# Shaping an antibody interface against an SMI1-KNR4 protein

How can one binder cover exposed aromatic and aliphatic side chains while also satisfying the charged groups, amides and backbone atoms between them? Burying a greasy surface is usually favorable, but burying a polar group has a cost unless it finds a new hydrogen-bond partner. A site on the SMI1-KNR4 cell-wall protein from Burkholderiales poses this problem to an antibody Fv. Every structure and binding effect described here is predicted by computation rather than measured.

The target sequence: MYDDLLPLKTPEKLLGNLKPVDAADLRRKHADLPDDYVSFLSRIGAGTIGRSQYSLYTGLVEPGFVYGDVPPQLAGVLLFGDDFQGFNAGFRTKTWEVVEIDPLDRRVHVAAPSFEAFIRNTIKNLL

The starting Fv: VH: DVQLVESGGGLVQPGGSRKLSCAASGFSISPFGMHWVRQAPEMGLEWVAYISYDGSEKYYGDTVKGRFTISRDNPKNTLFLQMTSLRSEDTAMYYCARGISPFDWGNLPMAYWGQGTSVTVSS VL: NIMLTQSPSSLAVSAGERVTMSCKSTQSLYDSEYNNTALAWYQQKPGQSPKLLIYWASRRYSGVPDRFTGSGSGTDFTLTINSVQPEDLAVYYCHQMYLGWTFGGGTKLEIK

Binder residues carry the label VH or VL, and numbering runs sequentially along each chain instead of following an antibody scheme. Each design is compared with the parent sequence, meaning the best one so far.

## The heavy-chain loops and their light-chain neighbors

What happens when VH F103→L is combined with VL W56→Y? In CDR-H3, F103 rests against target Y57, V61 and F65, while W56 in CDR-L2 lies against target S52 and F84.

The modelled interaction gets weaker, and no reliable bound arrangement emerges. Both replacements shrink an aromatic side chain, so lost packing is a plausible cause, although neither can be blamed individually.

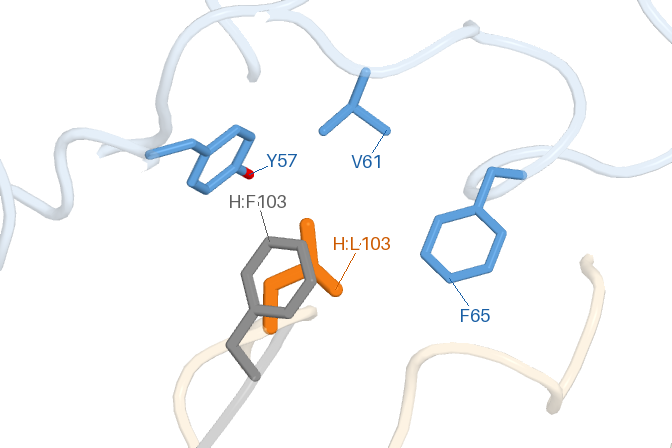
VH F103→L beside target Y57, V61 and F65, with the old side chain gray, the new one orange and target residues blue. Dashes in these pictures mark polar contacts in a single prediction; the description keeps to bonds found in a majority of the models.

VH F32, in CDR-H1, leans on target V66. How does F32→V fare?

Predicted affinity is lower, and the binder's placement becomes uncertain. Valine is still hydrophobic, but its short, branched side chain probably cannot reach as far as the ring does.

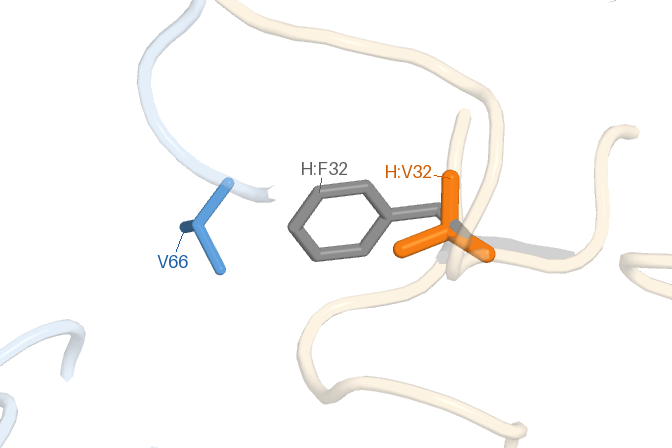
VH F32→V near target V66, with the variant overlaid on the parent's pose.

VL R60, in CDR-L2, hydrogen-bonds through its backbone to target Q85. What does R60→A do?

The score is essentially unchanged, and the parent sequence stays. Alanine makes the same backbone bond, which suggests that the arginine side chain contributes little.

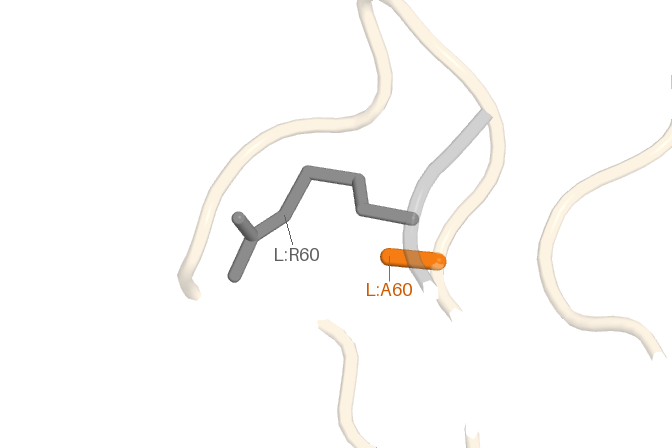
VL R60→A, with no target residue near enough to draw.

What follows from VH S101→H, where the CDR-H3 serine hydrogen-bonds to target D82 and sits against target F84?

This design is inferior by the score and has no dependable pose. A small hydroxyl can meet a carboxylate in close quarters, whereas an imidazole ring may be too bulky to keep that geometry.

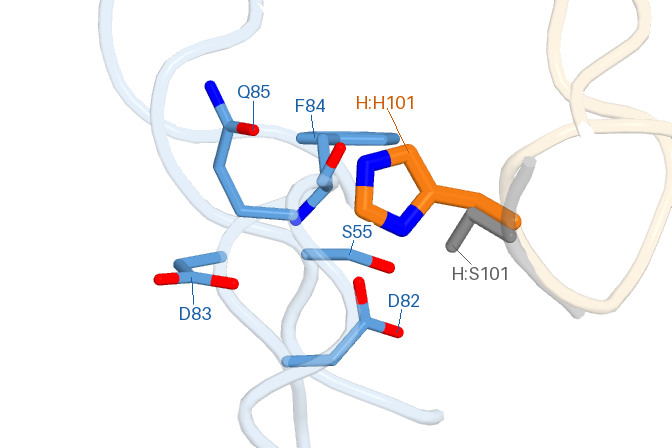
VH S101→H overlaid on the parent's pose, among target S55, D82, D83, F84 and Q85.

VL E33, in CDR-L1, only grazes target N17. What is the effect of E33→L?

The modelled interface deteriorates, leaving the binding mode unresolved. So faint a contact does not explain the loss, though leucine may be less suited than glutamate to a position near solvent.

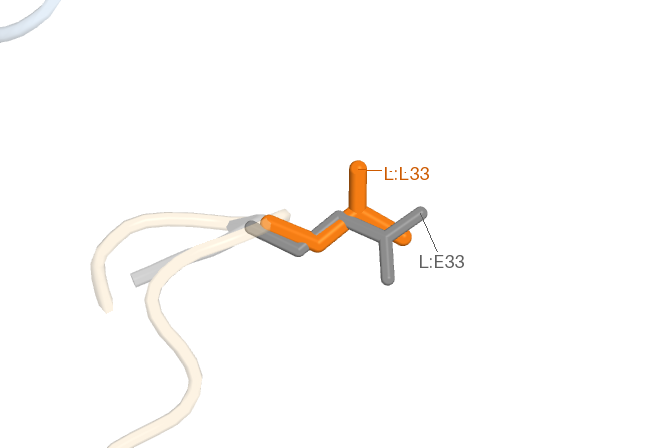
VL E33→L, with no target residue within drawing range.

How does VH I100→Q perform together with VL N35→H? The CDR-H3 isoleucine contacts target F84, and the CDR-L1 asparagine lies along target R51.

The pair lowers predicted affinity and yields no trustworthy complex, so the starting Fv remains the parent sequence. Placing a polar amide against a phenyl ring could be costly, but this design does not separate the two replacements.

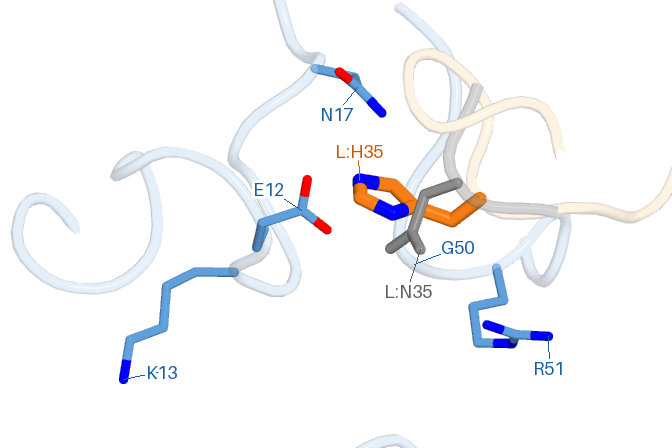
VL N35→H among target E12, K13, N17, G50 and R51.

VH P102, in CDR-H3, touches target Y57. What comes of P102→L?

The modelled interface improves, and this design becomes the parent sequence. Leucine keeps the contact with target Y57 and also reaches target V66, although VH W105 loses its hydrogen bond to target S55. Broader coverage of the hydrophobic patch probably outweighs that loss, and removing proline may also let the loop adjust.

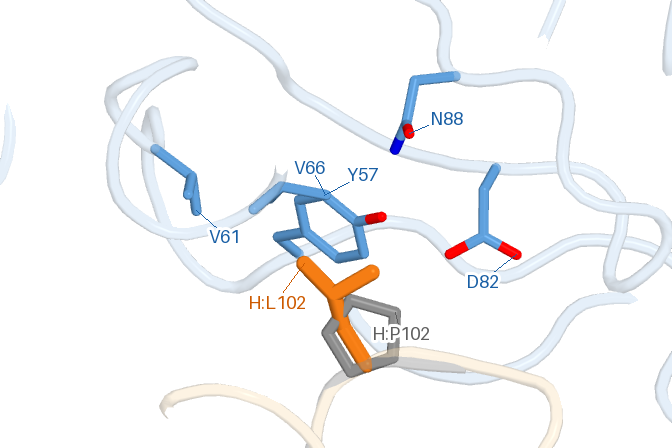
VH P102→L with target Y57, V61, V66, D82 and N88.

## CDR-L2 and the adjoining framework

VL R60 still offers its backbone to target Q85. How does R60→Q compare?

Predicted affinity holds about level, and the replacement is not carried forward. The backbone bond persists with glutamine as it does with alanine, so side-chain identity seems to matter little among the residues tried here.

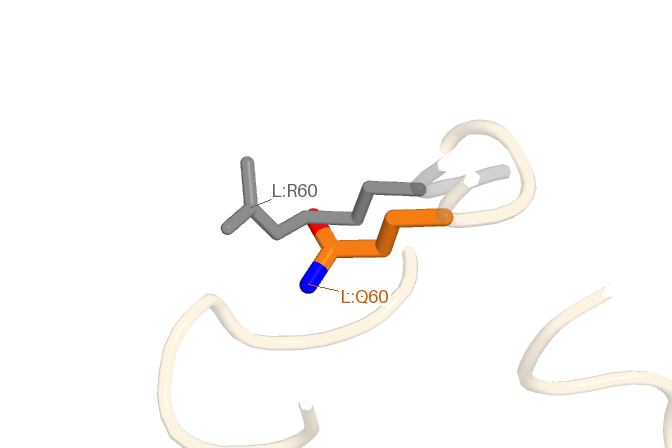
VL R60→Q, with no target residue close enough to show.

What results from VL Y61→R combined with VL S62→L? Both original CDR-L2 residues lie against target Q85, and the serine's backbone also hydrogen-bonds to it.

The modelled interaction gets much stronger, and both replacements enter the parent sequence. VL L62 retains the backbone bond and now rests on target F87, while VL R61 merely brushes target Q85. The new contact between leucine and an aromatic ring is an attractive explanation, but the gain belongs to the pair.

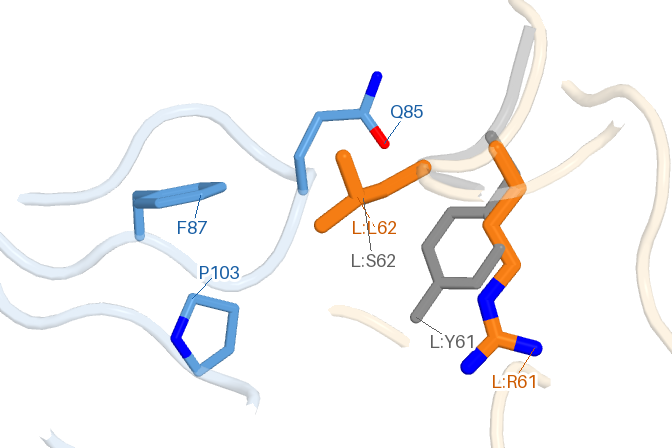
VL Y61→R and S62→L beside target Q85, F87 and P103.

The framework residue VL Y55 hydrogen-bonds to the backbone of target F84 and to target Q85. What does Y55→Q bring?

Predicted affinity is much higher, making this the new parent sequence. Glutamine keeps the bond to the target F84 backbone and gives up the other. Elsewhere, VH W105 regains its bond to target S55, the VL Y34 backbone bonds to target N17, and VL N36 takes over from VL N35 against target R51. A slimmer side chain may allow the whole Fv to settle more favorably, which would explain changes so far from the replacement.

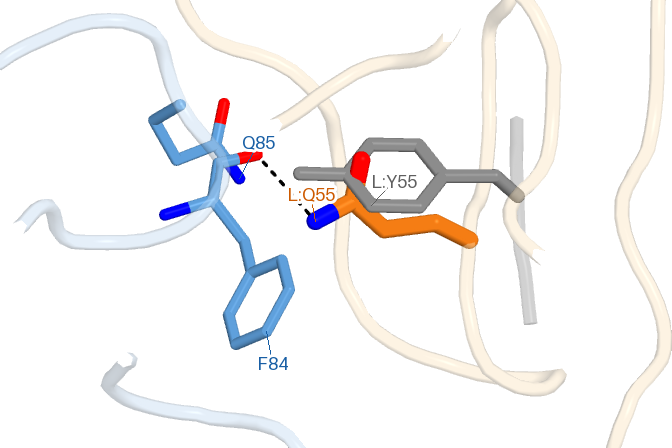
VL Y55→Q next to target F84 and Q85.

## The light-chain loops along the polar surface

VL N35 now only skims target E12, K13, N17, G50 and R51. What does N35→H do on its own?

The two sequences are about equal by the score, so asparagine stays. Histidine bonds to the backbone of target P11, while the bond from VL Y34 to target N17 disappears, perhaps an even trade. This casts suspicion on VH I100→Q in the earlier pairing, though the parent sequence has since changed.

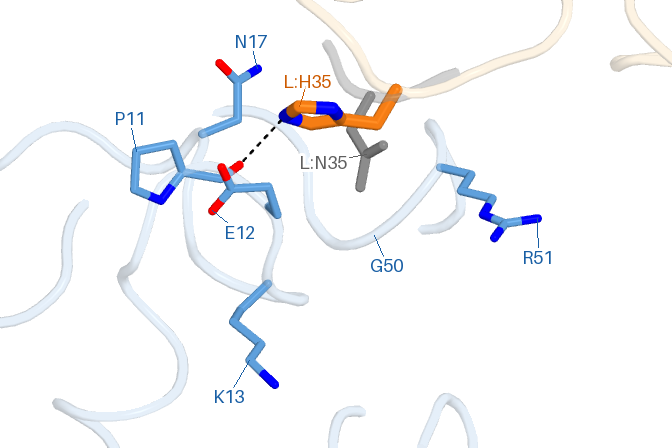
VL N35→H with target P11, E12, K13, N17, G50 and R51.

How does the interface respond to VL N36→K, given that this CDR-L1 asparagine nestles against target R51 and S52 and hydrogen-bonds to the latter?

The modelled interface deteriorates sharply. Lysine still touches target S52, but both the hydrogen bond and the contact with target R51 are gone. A short, neutral amide probably fits better here than a long, positive side chain beside an arginine.

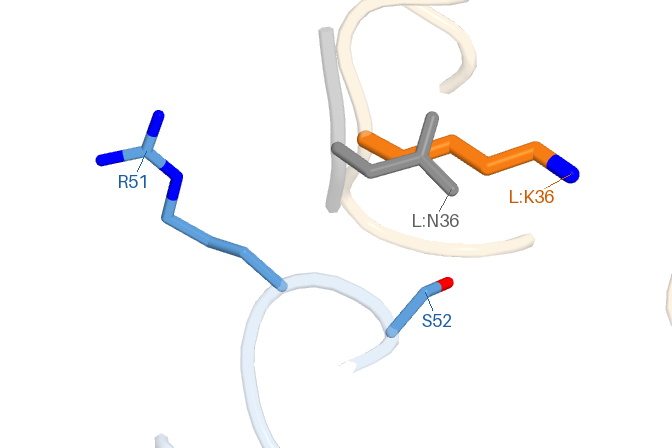
VL N36→K beside target R51 and S52.

In the current parent sequence, VL R61 hydrogen-bonds to the backbone of target F84 and lies along target Q85. What follows from R61→Q?

There is no appreciable change in predicted affinity, and arginine is retained. Glutamine makes only glancing contact with those two residues, so the arginine's contacts appear dispensable. The earlier paired gain may therefore owe more to VL L62, or to removing the tyrosine, than to arginine itself.

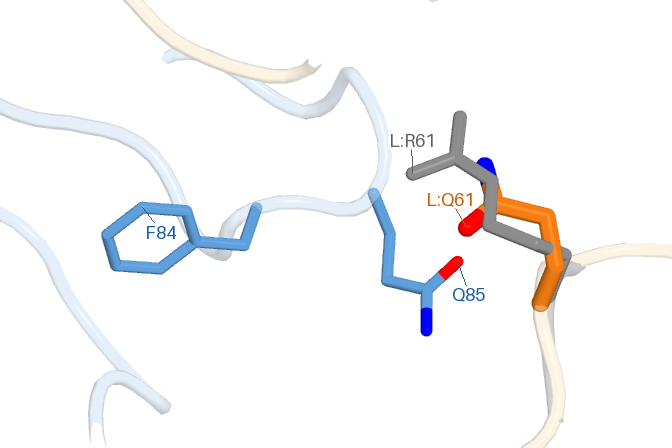
VL R61→Q near target F84 and Q85.

VL Y34, in CDR-L1, bonds to target N17 through its backbone. How does Y34→L turn out?

This design is far inferior by the score. The leucine backbone bonds to target S52 instead, and new bonds join the VL S32 backbone to target N17, VL N36 to the target R51 backbone, and VL R59 to the target S52 backbone. Meanwhile VH W105 loses its packing against target G47 and T48 and its bond to target S55. The tyrosine may help maintain an arrangement that seats this tryptophan, and the added hydrogen bonds apparently cannot compensate.

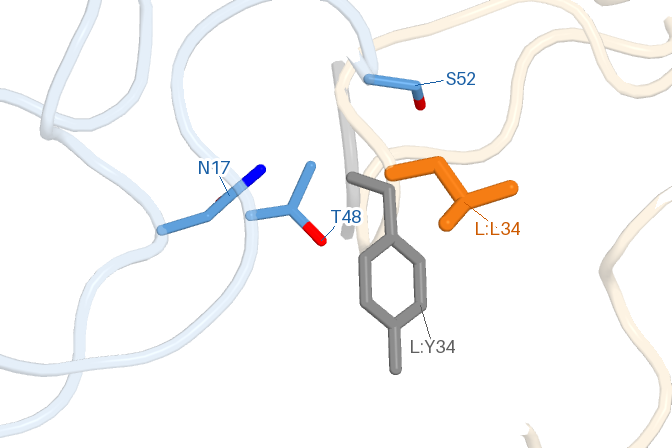
VL Y34→L with target N17, T48 and S52.

## The CDR-H3 contact surface

What happens with VH I100→R and VH S101→Y together? Both original residues press against target F84, and the serine bonds to target D82.

Predicted affinity is much lower, and the complex cannot be modelled with confidence. Charge at VH position 100 and bulk at VH position 101 could each be responsible. That reading agrees with the earlier glutamine and histidine designs, although position 100 is never changed alone.

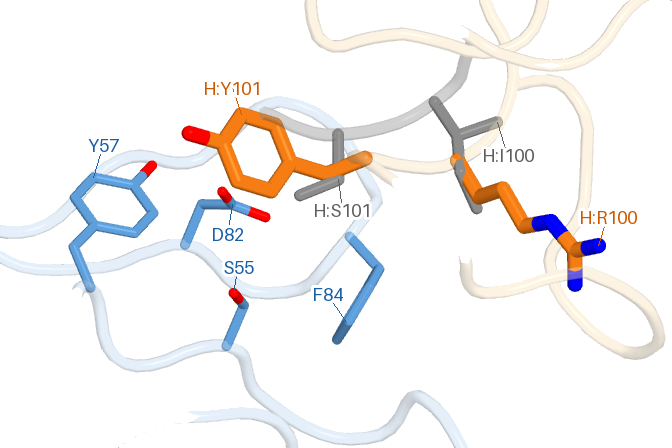
VH I100→R and S101→Y among target S55, Y57, D82 and F84.

VH L102 spans target Y57 and V66, while VH W105 covers target G47, T48 and T58 and bonds to target S55. What is the result of L102→V with W105→Y?

The modelled interaction weakens, so neither replacement is kept. Valine touches the same residues as leucine, but tyrosine exchanges all the tryptophan's contacts for packing against target Y57. VL N36 also leaves target R51, and VL R59 trades its contacts with target Q53 and Q85 for a bond to the target S52 backbone. Loss of the broad indole ring seems the likelier cause, though valine may contribute.

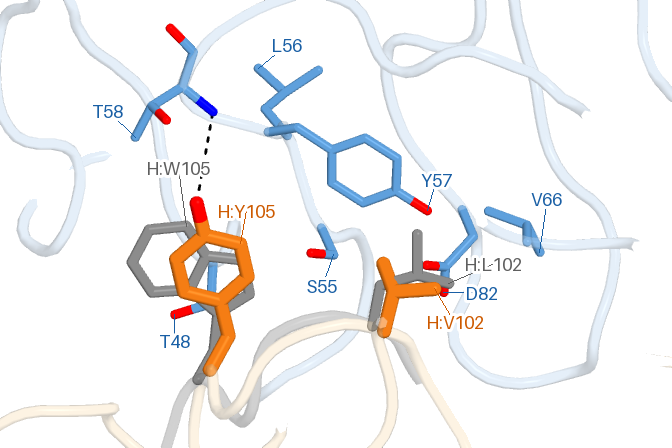
VH L102→V and W105→Y with target T48, S55, L56, Y57, T58, V66 and D82.

## The interface as a whole

The best design carries VH P102→L with VL Y55→Q, Y61→R and S62→L. It is far superior to the starting Fv by the score, and its interface is predicted with confidence.

Its sequence: VH: DVQLVESGGGLVQPGGSRKLSCAASGFSISPFGMHWVRQAPEMGLEWVAYISYDGSEKYYGDTVKGRFTISRDNPKNTLFLQMTSLRSEDTAMYYCARGISLFDWGNLPMAYWGQGTSVTVSS VL: NIMLTQSPSSLAVSAGERVTMSCKSTQSLYDSEYNNTALAWYQQKPGQSPKLLIQWASRRRLGVPDRFTGSGSGTDFTLTINSVQPEDLAVYYCHQMYLGWTFGGGTKLEIK

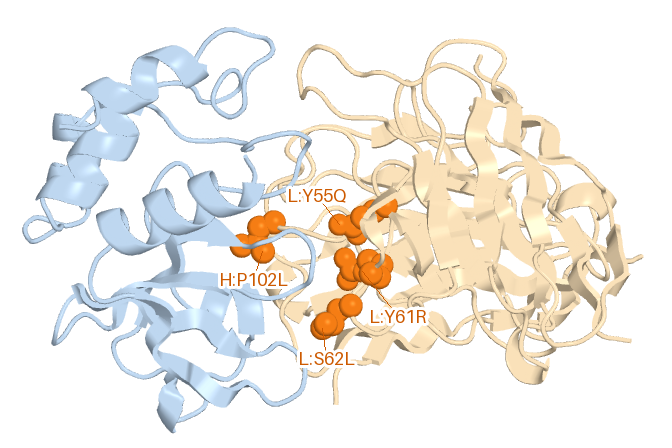
The whole final complex, with the target pale blue, the binder pale orange and side chains that differ from the start as orange spheres.

The predictions favor generous hydrophobic coverage of target Y57, V61, F65 and V66, supplied by aromatic rings at VH 32 and 103 and leucine at VH 102. Nearby, they favor keeping a nonpolar VH 100 against target F84, a small hydroxyl at VH 101 for target D82, and tryptophan at VH 105. The evidence for VH 100, 103 and 105, as for tryptophan at VL 56, comes from paired replacements.

On the light chain, the models prefer tyrosine at VL 34, neutral amides at VL 36 and 55, and leucine at VL 62 against target F87, accompanied by arginine or glutamine at VL 61. VL 35 and 60 appear more tolerant. The predictions argue against shrinking the aromatic contacts, crowding VH 101, placing lysine beside target R51, or exchanging VL E33 or Y34 for leucine, even though those two side chains seem to touch the target so little.